# A nanobody on the strands and loops of signal peptidase I

The surface this nanobody covers on an archaeal signal peptidase I is a patch of beta strands and loops, where acidic and basic side chains sit among aromatic rings and isoleucines. Every interface described here is generated by a model, and every effect on binding is predicted from those structures rather than measured.

Target sequence: MEVLKGNFNEGNEKHRGWIIGHFIDEKSPFHSKDFEIKWGRYKKGDSKISIGKNLKSETLTIMIHGRLKIIFPEYKKTFILDKEGDYLFFPKNISHSWVAEEDCMIIGIRWPSIPNDQKIV

Starting nanobody: QVQLQESGGGLVQPGGSLRLSCAASGSSISNSEIGWYRQAPGKQREPVAISDLDGFAMYAEPVKGRFTISRDNAQNKVYLQMNSLKPEDTAVYYCWLFERRNGEQSWGQGTQVTVSS

Modelled complex:
């Protein structure tokens, strides 16, 4: 049986919200080298201070609910996602960080899904 | 508050390996960014390897492919496996932790790594 039903709010702590990608067991239907997906649930005040960039992958962040600030320090730009369906796309090799200004639910997608694709800036 | 204790530094020949360990107390690392910075004599402290809040390892360009960061959440420790060491890697290595909930950073006392013949 290849049809699966489940709930990503359960059992995703092993990959810290990442539900699809190269890091998933190769026998799983959720293993993929083509893209990786994050089921991103954050509490107000959560943040990422470390500045990193994806060397080859591109990123799409989709807001489901909440308020998320995404920061691009090299370009001195900040974007707010705070309405259902708000999205932010950014290409490879761009430094970024983020702050959750409210409890958030987002879907993050990066493609392709490559081991060791992140670099500290 | 959070206390970080490094170990595993020492003297090693070029091409050798070392494994640094950092034990955290006073807070769980499971909700923290945690990693390693280094400072060579006369230079500014620089990031080396960070395990971010998403669980992805990030590396400084000079060490990518040679160093590997890992966590043990059960023992509240982080490790840095350093392979193919070069004289340029000589520095004091500091464990670093950023607490997600309160936005505070913590630093260890440092452990010396010397790569020399």
């Amino acid at each position: 049986m290849e049809v699966l039903k489940g709930n990503f709010n359960e059992g995703n702590e092993k990959h810290r919200g990442w539900i699809i990608g190269h890091f998933i067991d190769e026998k799983s239907p959720f293993h993929s080298k083509d893209f990786e997906i994050k089921w991103g649930r954050y509490k107000k005040g959560d943040s990422k201070i470390s500045i990193g960039k994806n060397l080859k992958s591109e990123t799409l962040t989709i807001m489901i609910h909440g308020r998320l600030k995404i920061i691009f320090p090299e370009y001195k730009k900040t974007f707010i996602l705070d309405k259902e369906g708000d999205y932010l796309f950014f290409p490879k090799n761009i430094s970024h960080s983020w702050v959750a200004e409210e409890d958030c639910m987002i879907i993050g997608i990066r493609w392709p899904s490559i081991p060791n694709d992140q670099k500290i800036v | 508050q959070v206390q970080l204790q490094e170990s595993g530094g020492g003297l090693v020949q070029p091409g050798g390996s070392l494994r640094l360990s950092c034990a955290a107390s006073g807070s769980s690392i499971s909700n923290s960014e945690i990693g390693w910075y280094r400072q060579a004599p006369g230079k500014q402290r620089e990031p080396v390897a960070i395990s971010d809040l998403d669980g992805f390892a990030m590396y400084a360009e000079p060490v990518k492919g040679r160093f590997t960061i890992s966590r043990d959440n059960a023992q509240n420790k982080v490790y840095l496996q350093m392979n193919s060491l070069k004289p340029e890697d000589t520095a004091v290595y500091y464990c670093w932790l950023f607490e997600r909930r309160n936005g505070e950073q913590s630093w260890g006392q440092g452990t010396q790594v010397t790569v020399s013949s």

Numbering runs sequentially along each chain, without an antibody scheme. Each mutation is made in the binder, on the best design so far, and is carried forward only if it improves the prediction.

## The binding loops CDR2 and CDR3

Q: W96→Y would impair recognition of the target. True?

A: True, predicted recognition suffers. In CDR3, W96 rests against target I49, and tyrosine's smaller, more polar ring may cover that hydrocarbon less well. The mutant cannot be placed reliably, so its contacts are unknown.

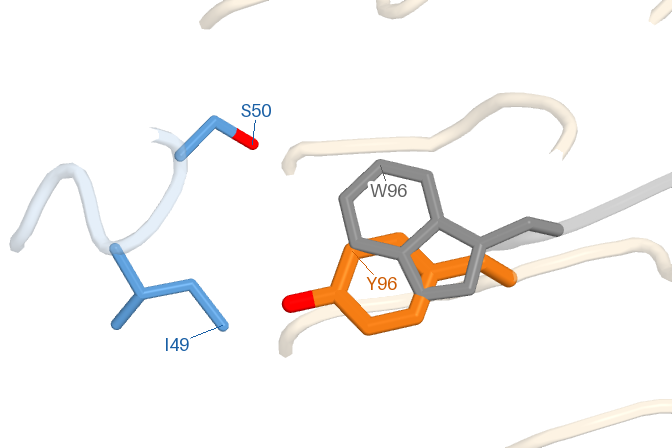
W96→Y near target I49 and S50, with the old side chain gray, the new one orange and target residues blue. Here and below, any dashes link polar atoms that lie close in one sampled model; the description keeps to bonds found in a majority of the models.

Q: Which direction does affinity move with D52→P?

A: Nowhere much, as modelled. CDR2 gives up a salt bridge to target K48, but proline lies against that lysine, and the loop gains hydrogen bonds to target R16, K38 and Y42. These changes may cancel out. D52 stays.

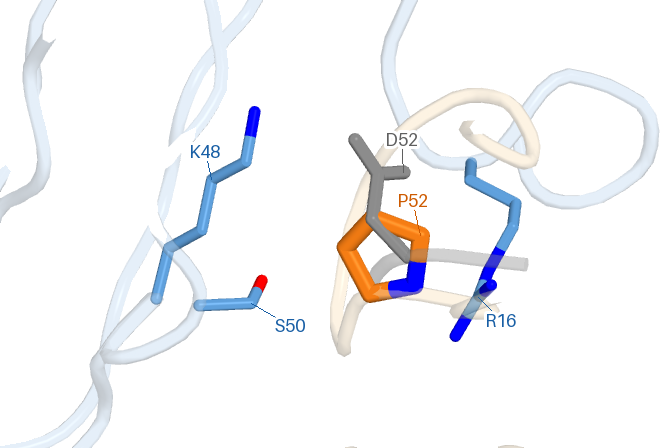
D52→P with target R16, K48 and S50.

Q: Does R100→N sacrifice binding strength?

A: No, predicted strength is roughly preserved. This CDR3 position trades a salt bridge with target D46 for a hydrogen bond to the backbone of target S47, suggesting that its charge is dispensable. The mutation is not kept.

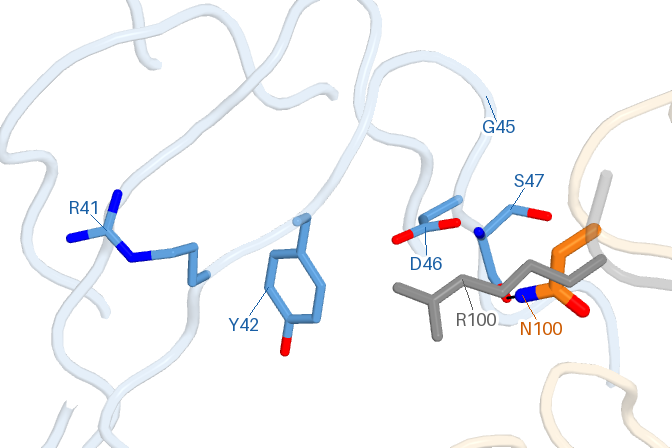
R100→N beside target G45, D46 and S47.

Q: Does the I50→H mutant retain less affinity than the best design so far?

A: Yes, it is predicted to retain less. The binder's I50, in CDR2, nestles against target S50 and I120. A flat, polar histidine probably suits that spot poorly, though the mutant yields no trustworthy placement to check.

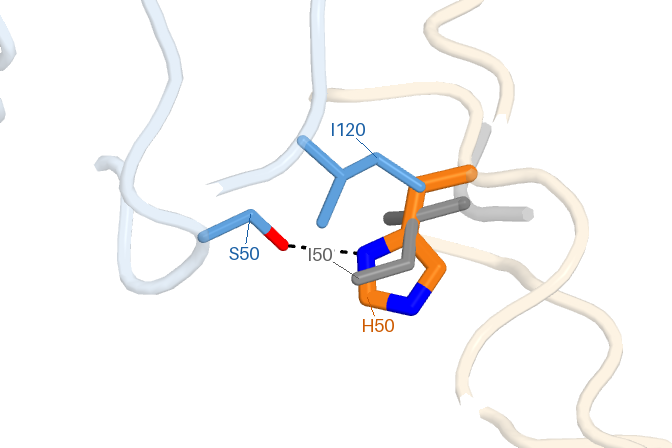
I50→H with target S50 and I120.

Q: I need a binder at least as good as the best design so far. Does M58→E clear that bar?

A: No, its computed binding falls short. M58 in CDR2 leans on target Q118 and I120, where burying a charge could be costly. How the mutant would sit remains uncertain.

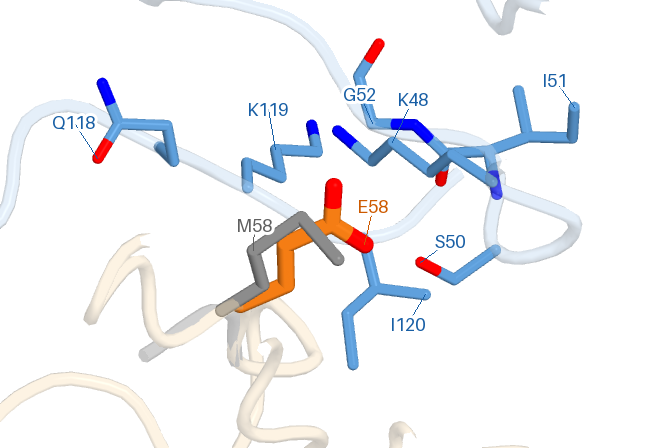
M58→E, laid onto the earlier design's pose, near target S50, Q118 and I120.

Q: Could you please tell me whether W96→F loses or gains affinity?

A: It loses predicted affinity, and no dependable binding arrangement emerges. Phenylalanine lacks tyrosine's hydroxyl yet also falls short, so contact with target I49 seems to call for tryptophan's larger ring system.

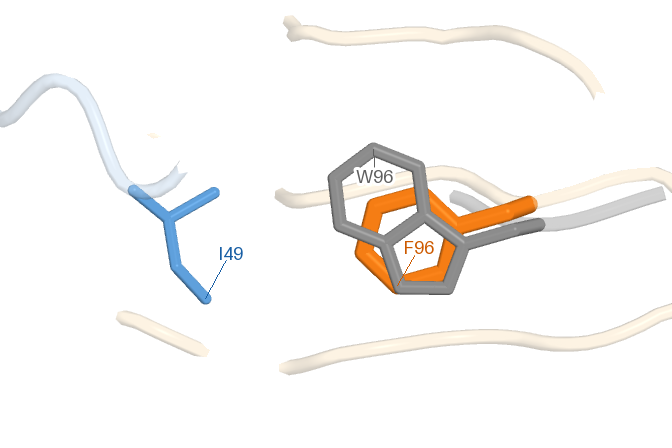
W96→F next to target I49.

Q: R100→G would impair recognition of the target. True?

A: Not true; predicted recognition improves greatly, making this the best design so far. The salt bridge to target D46 disappears, and glycine only grazes target G45 and S47. Meanwhile, binder L53 gains packing against target Y42 and D46 and a backbone hydrogen bond to target R16. Removing the side chain, which asparagine only shortens, may let the loops settle better.

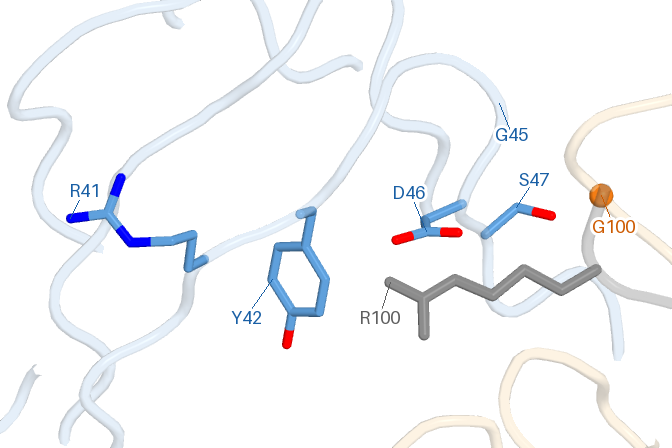
R100→G with target Y42, G45, D46 and S47.

Q: Which way does affinity move with F56→Y?

A: It stays about level in the prediction. F56 in CDR2 touches target W18 and F23. Tyrosine keeps the former contact and hydrogen-bonds to target E36 and R110, but binder L53 leaves target Y42. New bonds may merely offset lost packing, and the mutation is dropped.

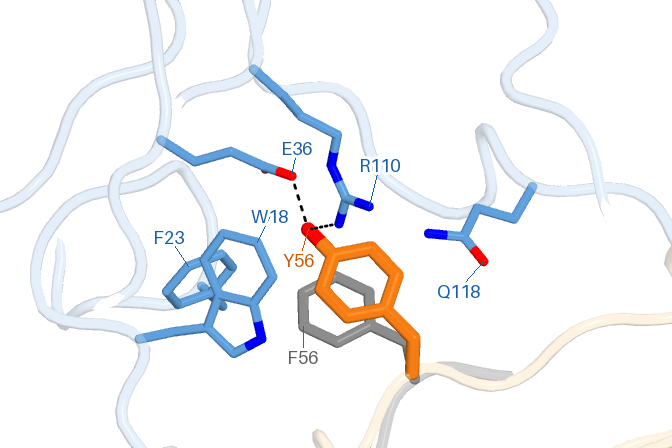
F56→Y among target W18, F23, E36 and R110.

Q: Does G100→F sacrifice binding strength?

A: Yes, modelled strength drops. The ring reaches target Y42, D46, S47 and W98, much more than glycine does, but binder E33 loses its hydrogen bonds to target I49 and S50. Bulk here appears to buy local contact by disturbing another part of the interface.

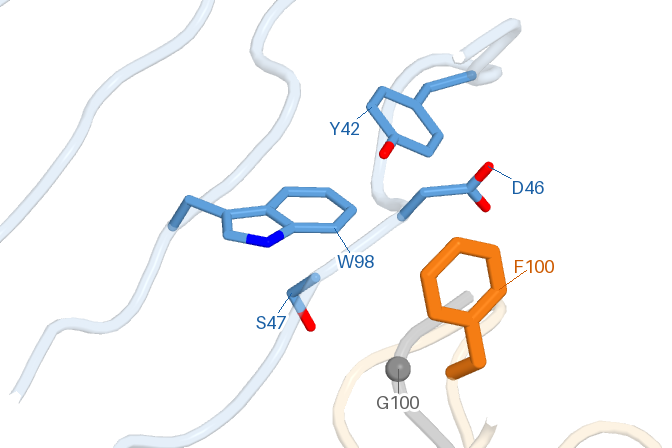
G100→F, with the old binder laid onto the new pose, near target Y42, D46, S47 and W98.

## Along CDR2

Q: Does the M58→I mutant retain less affinity than the best design so far?

A: Yes, far less is predicted. Isoleucine still meets target Q118 and I120 and adds target K119, so the contacts don't explain the loss. Its branched shape may fit less comfortably than flexible methionine.

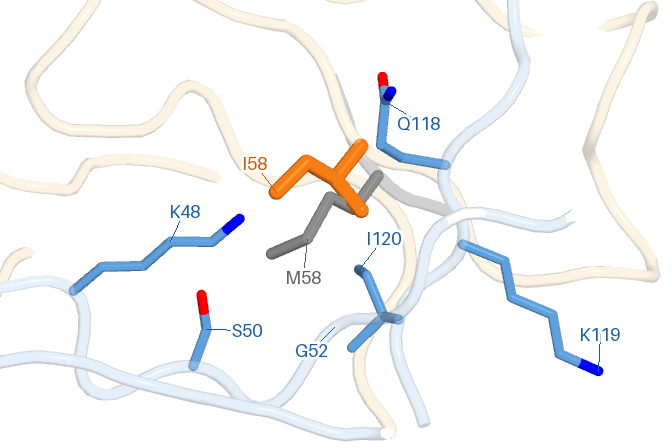
M58→I with target Q118, K119 and I120.

Q: I need to at least match the best design so far. Does F56→R manage that?

A: Yes, it surpasses it in predicted binding and is carried forward. Arginine stays against target W18, lets go of target F23 and forms a salt bridge with target E36, despite the nearby positive charge of target R110. Binder M58 also gains contact with target S50 and G52. A polar, nonaromatic side chain may suit this partly charged patch.

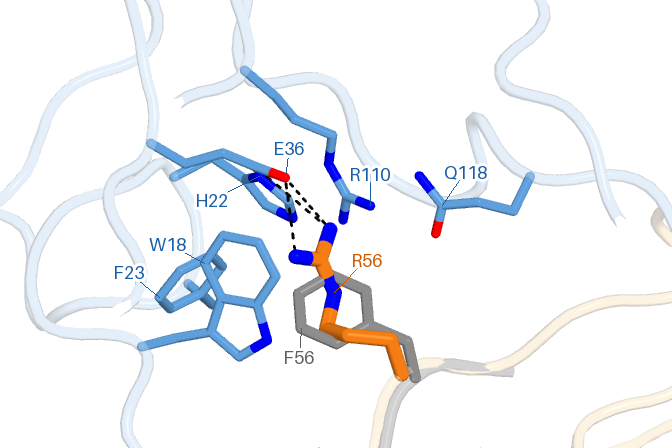
F56→R among target W18, F23, E36 and R110.

Q: Would you kindly tell me whether R56→N loses or gains affinity?

A: Neither, to judge by the prediction. Asparagine gives up the salt bridge to target E36, but hydrogen-bonds to target R110 without repelling it and touches target Q118. The bridge thus seems to be just one way of satisfying this patch. R56 stays.

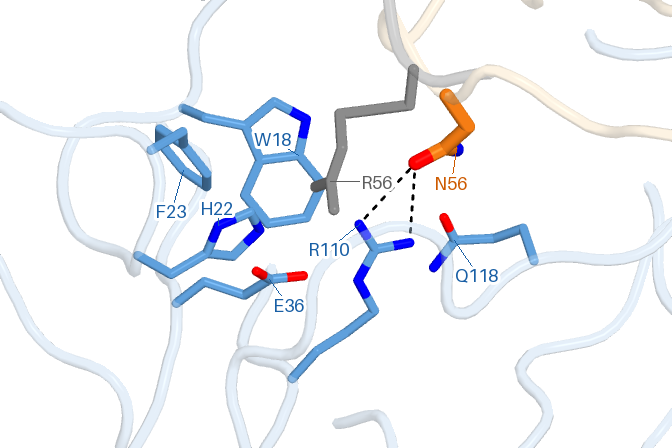
R56→N with target E36, R110 and Q118.

Q: L53→I would impair recognition of the target. True?

A: Not true; computed recognition improves, and I53 joins the best design so far. Like leucine, it contacts target D46 and W98 and makes a backbone hydrogen bond to target R16, though it loses target Y42. The contacts alone don't account for the gain; branching nearer the backbone might steady the loop.

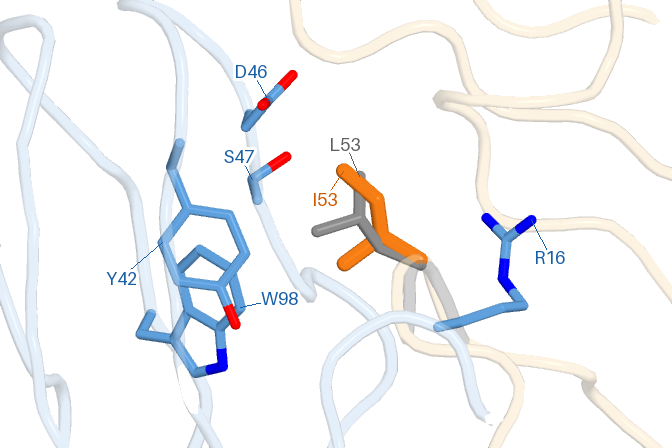
L53→I near target R16, Y42, D46 and W98.

## Charged side chains in CDR1 and CDR3

Q: Which direction does affinity move with E33→Y?

A: Steeply downward, as predicted. E33 in CDR1 hydrogen-bonds to the backbone of target I49 and S50 and to that serine's side chain. Tyrosine adds packing on target I51 but keeps only the bond to target I49. A carboxylate can accept from several donors at once, which a phenol probably cannot match here.

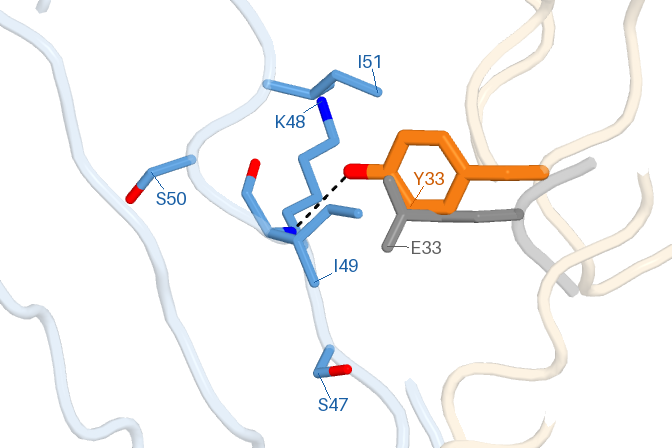
E33→Y beside target K48, I49, S50 and I51.

Q: Does R101→W sacrifice binding strength?

A: Yes, a great deal of predicted strength. R101 in CDR3 lies along target K43 and pairs with the charge of target D46, whereas tryptophan merely brushes target K44 and G45. A new salt bridge between binder E61 and target K119 apparently cannot compensate.

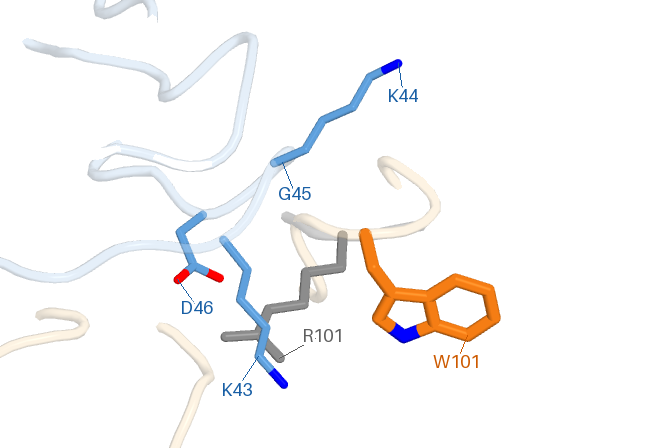
R101→W with target K43, K44, G45 and D46.

## Across CDR2 and CDR3

Q: Does the A57→P mutant retain less affinity than the best design so far?

A: No, its expected affinity is about the same. Alanine in CDR2 hardly reaches target Q118, and proline only skims target N116 and Q118, so little seems to ride on this side chain. A57 stays.

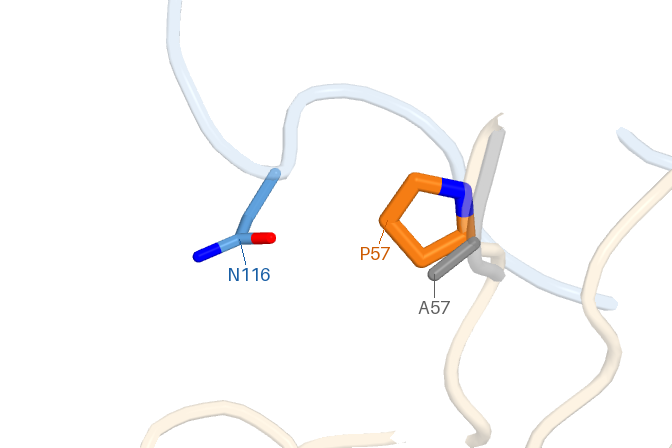
A57→P near target N116.

Q: I need something no weaker than the best design so far. Does F98→Y qualify?

A: Yes, it roughly matches it in modelled binding, without replacing it. Either ring at this CDR3 position sits against target I49, and the added hydroxyl finds no evident partner.

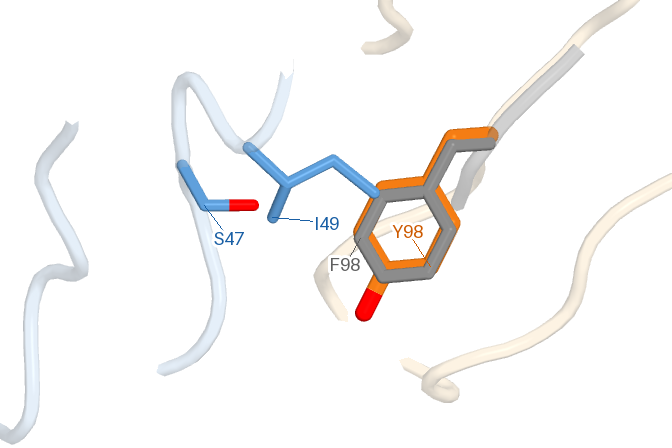
F98→Y with target S47 and I49.

Q: I'd be grateful to know: does D54→Q lose or gain affinity?

A: It loses predicted affinity. D54 in CDR2 makes a salt bridge to target K38 and a hydrogen bond to target Y42. Glutamine hydrogen-bonds to both, and to the backbone of target R16, but neutral bonds seem a poor substitute for the charge pair.

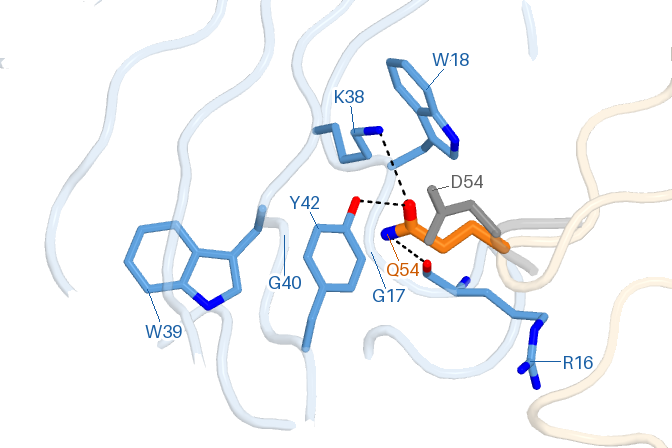
D54→Q among target R16, K38 and Y42.

Q: D54→E would impair recognition of the target. True?

A: Not true; predicted recognition holds about steady. Glutamate preserves the salt bridge to target K38 and the hydrogen bond to target Y42, suggesting that charge matters more here than length. D54 stays.

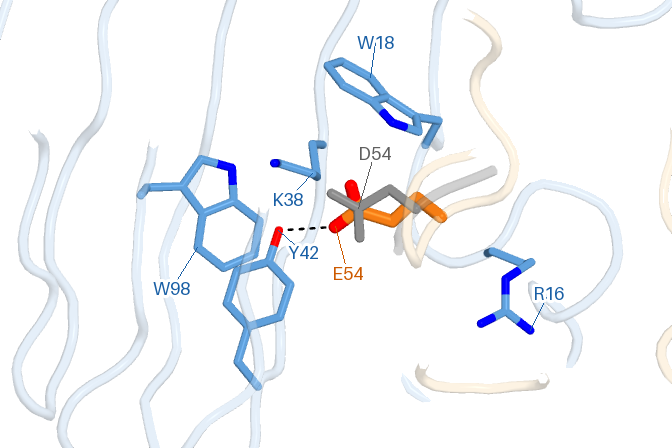
D54→E with target R16, W18, K38 and Y42.

## What this target wants from a binder

The best design overall is L53→I/F56→R/R100→G, predicted to bind far better than the starting nanobody, with a confidently modelled interface.

Final sequence: QVQLQESGGGLVQPGGSLRLSCAASGSSISNSEIGWYRQAPGKQREPVAISDIDGRAMYAEPVKGRFTISRDNAQNKVYLQMNSLKPEDTAVYYCWLFEGRNGEQSWGQGTQVTVSS

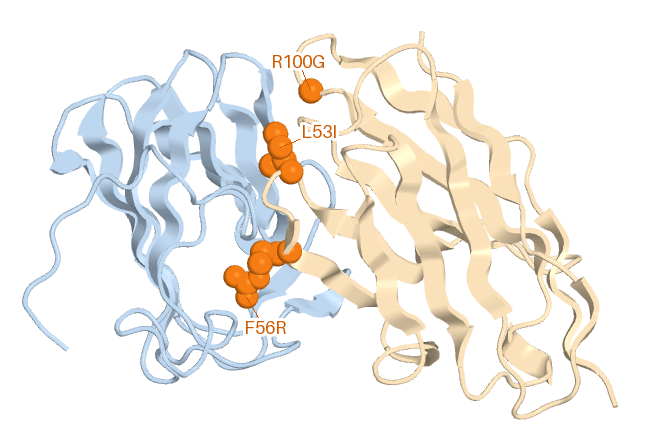
The whole final complex, with the target pale blue, the binder pale orange and side chains that differ from the start as orange spheres.

The predictions favor well-placed charges on the binder: E33 facing target I49 and S50, an acid of either length at position 54 for target K38, and R101 for target D46. For packing, they favor binder W96 over target I49, and binder I50 and the flexible, uncharged M58 against target I120.

The predicted gains come from glycine at binder position 100, isoleucine at 53, and arginine at 56, where asparagine does about as well. Binder positions 52 and 57 tolerate proline, and 98 accepts tyrosine.

The predictions argue against smaller rings at binder position 96, histidine at 50, glutamate or isoleucine at 58, a neutral amide at 54, and the bulky aromatics tried at 33, 100 and 101. On this surface, extra contacts seem to count for little when they come at the expense of the key polar pairings.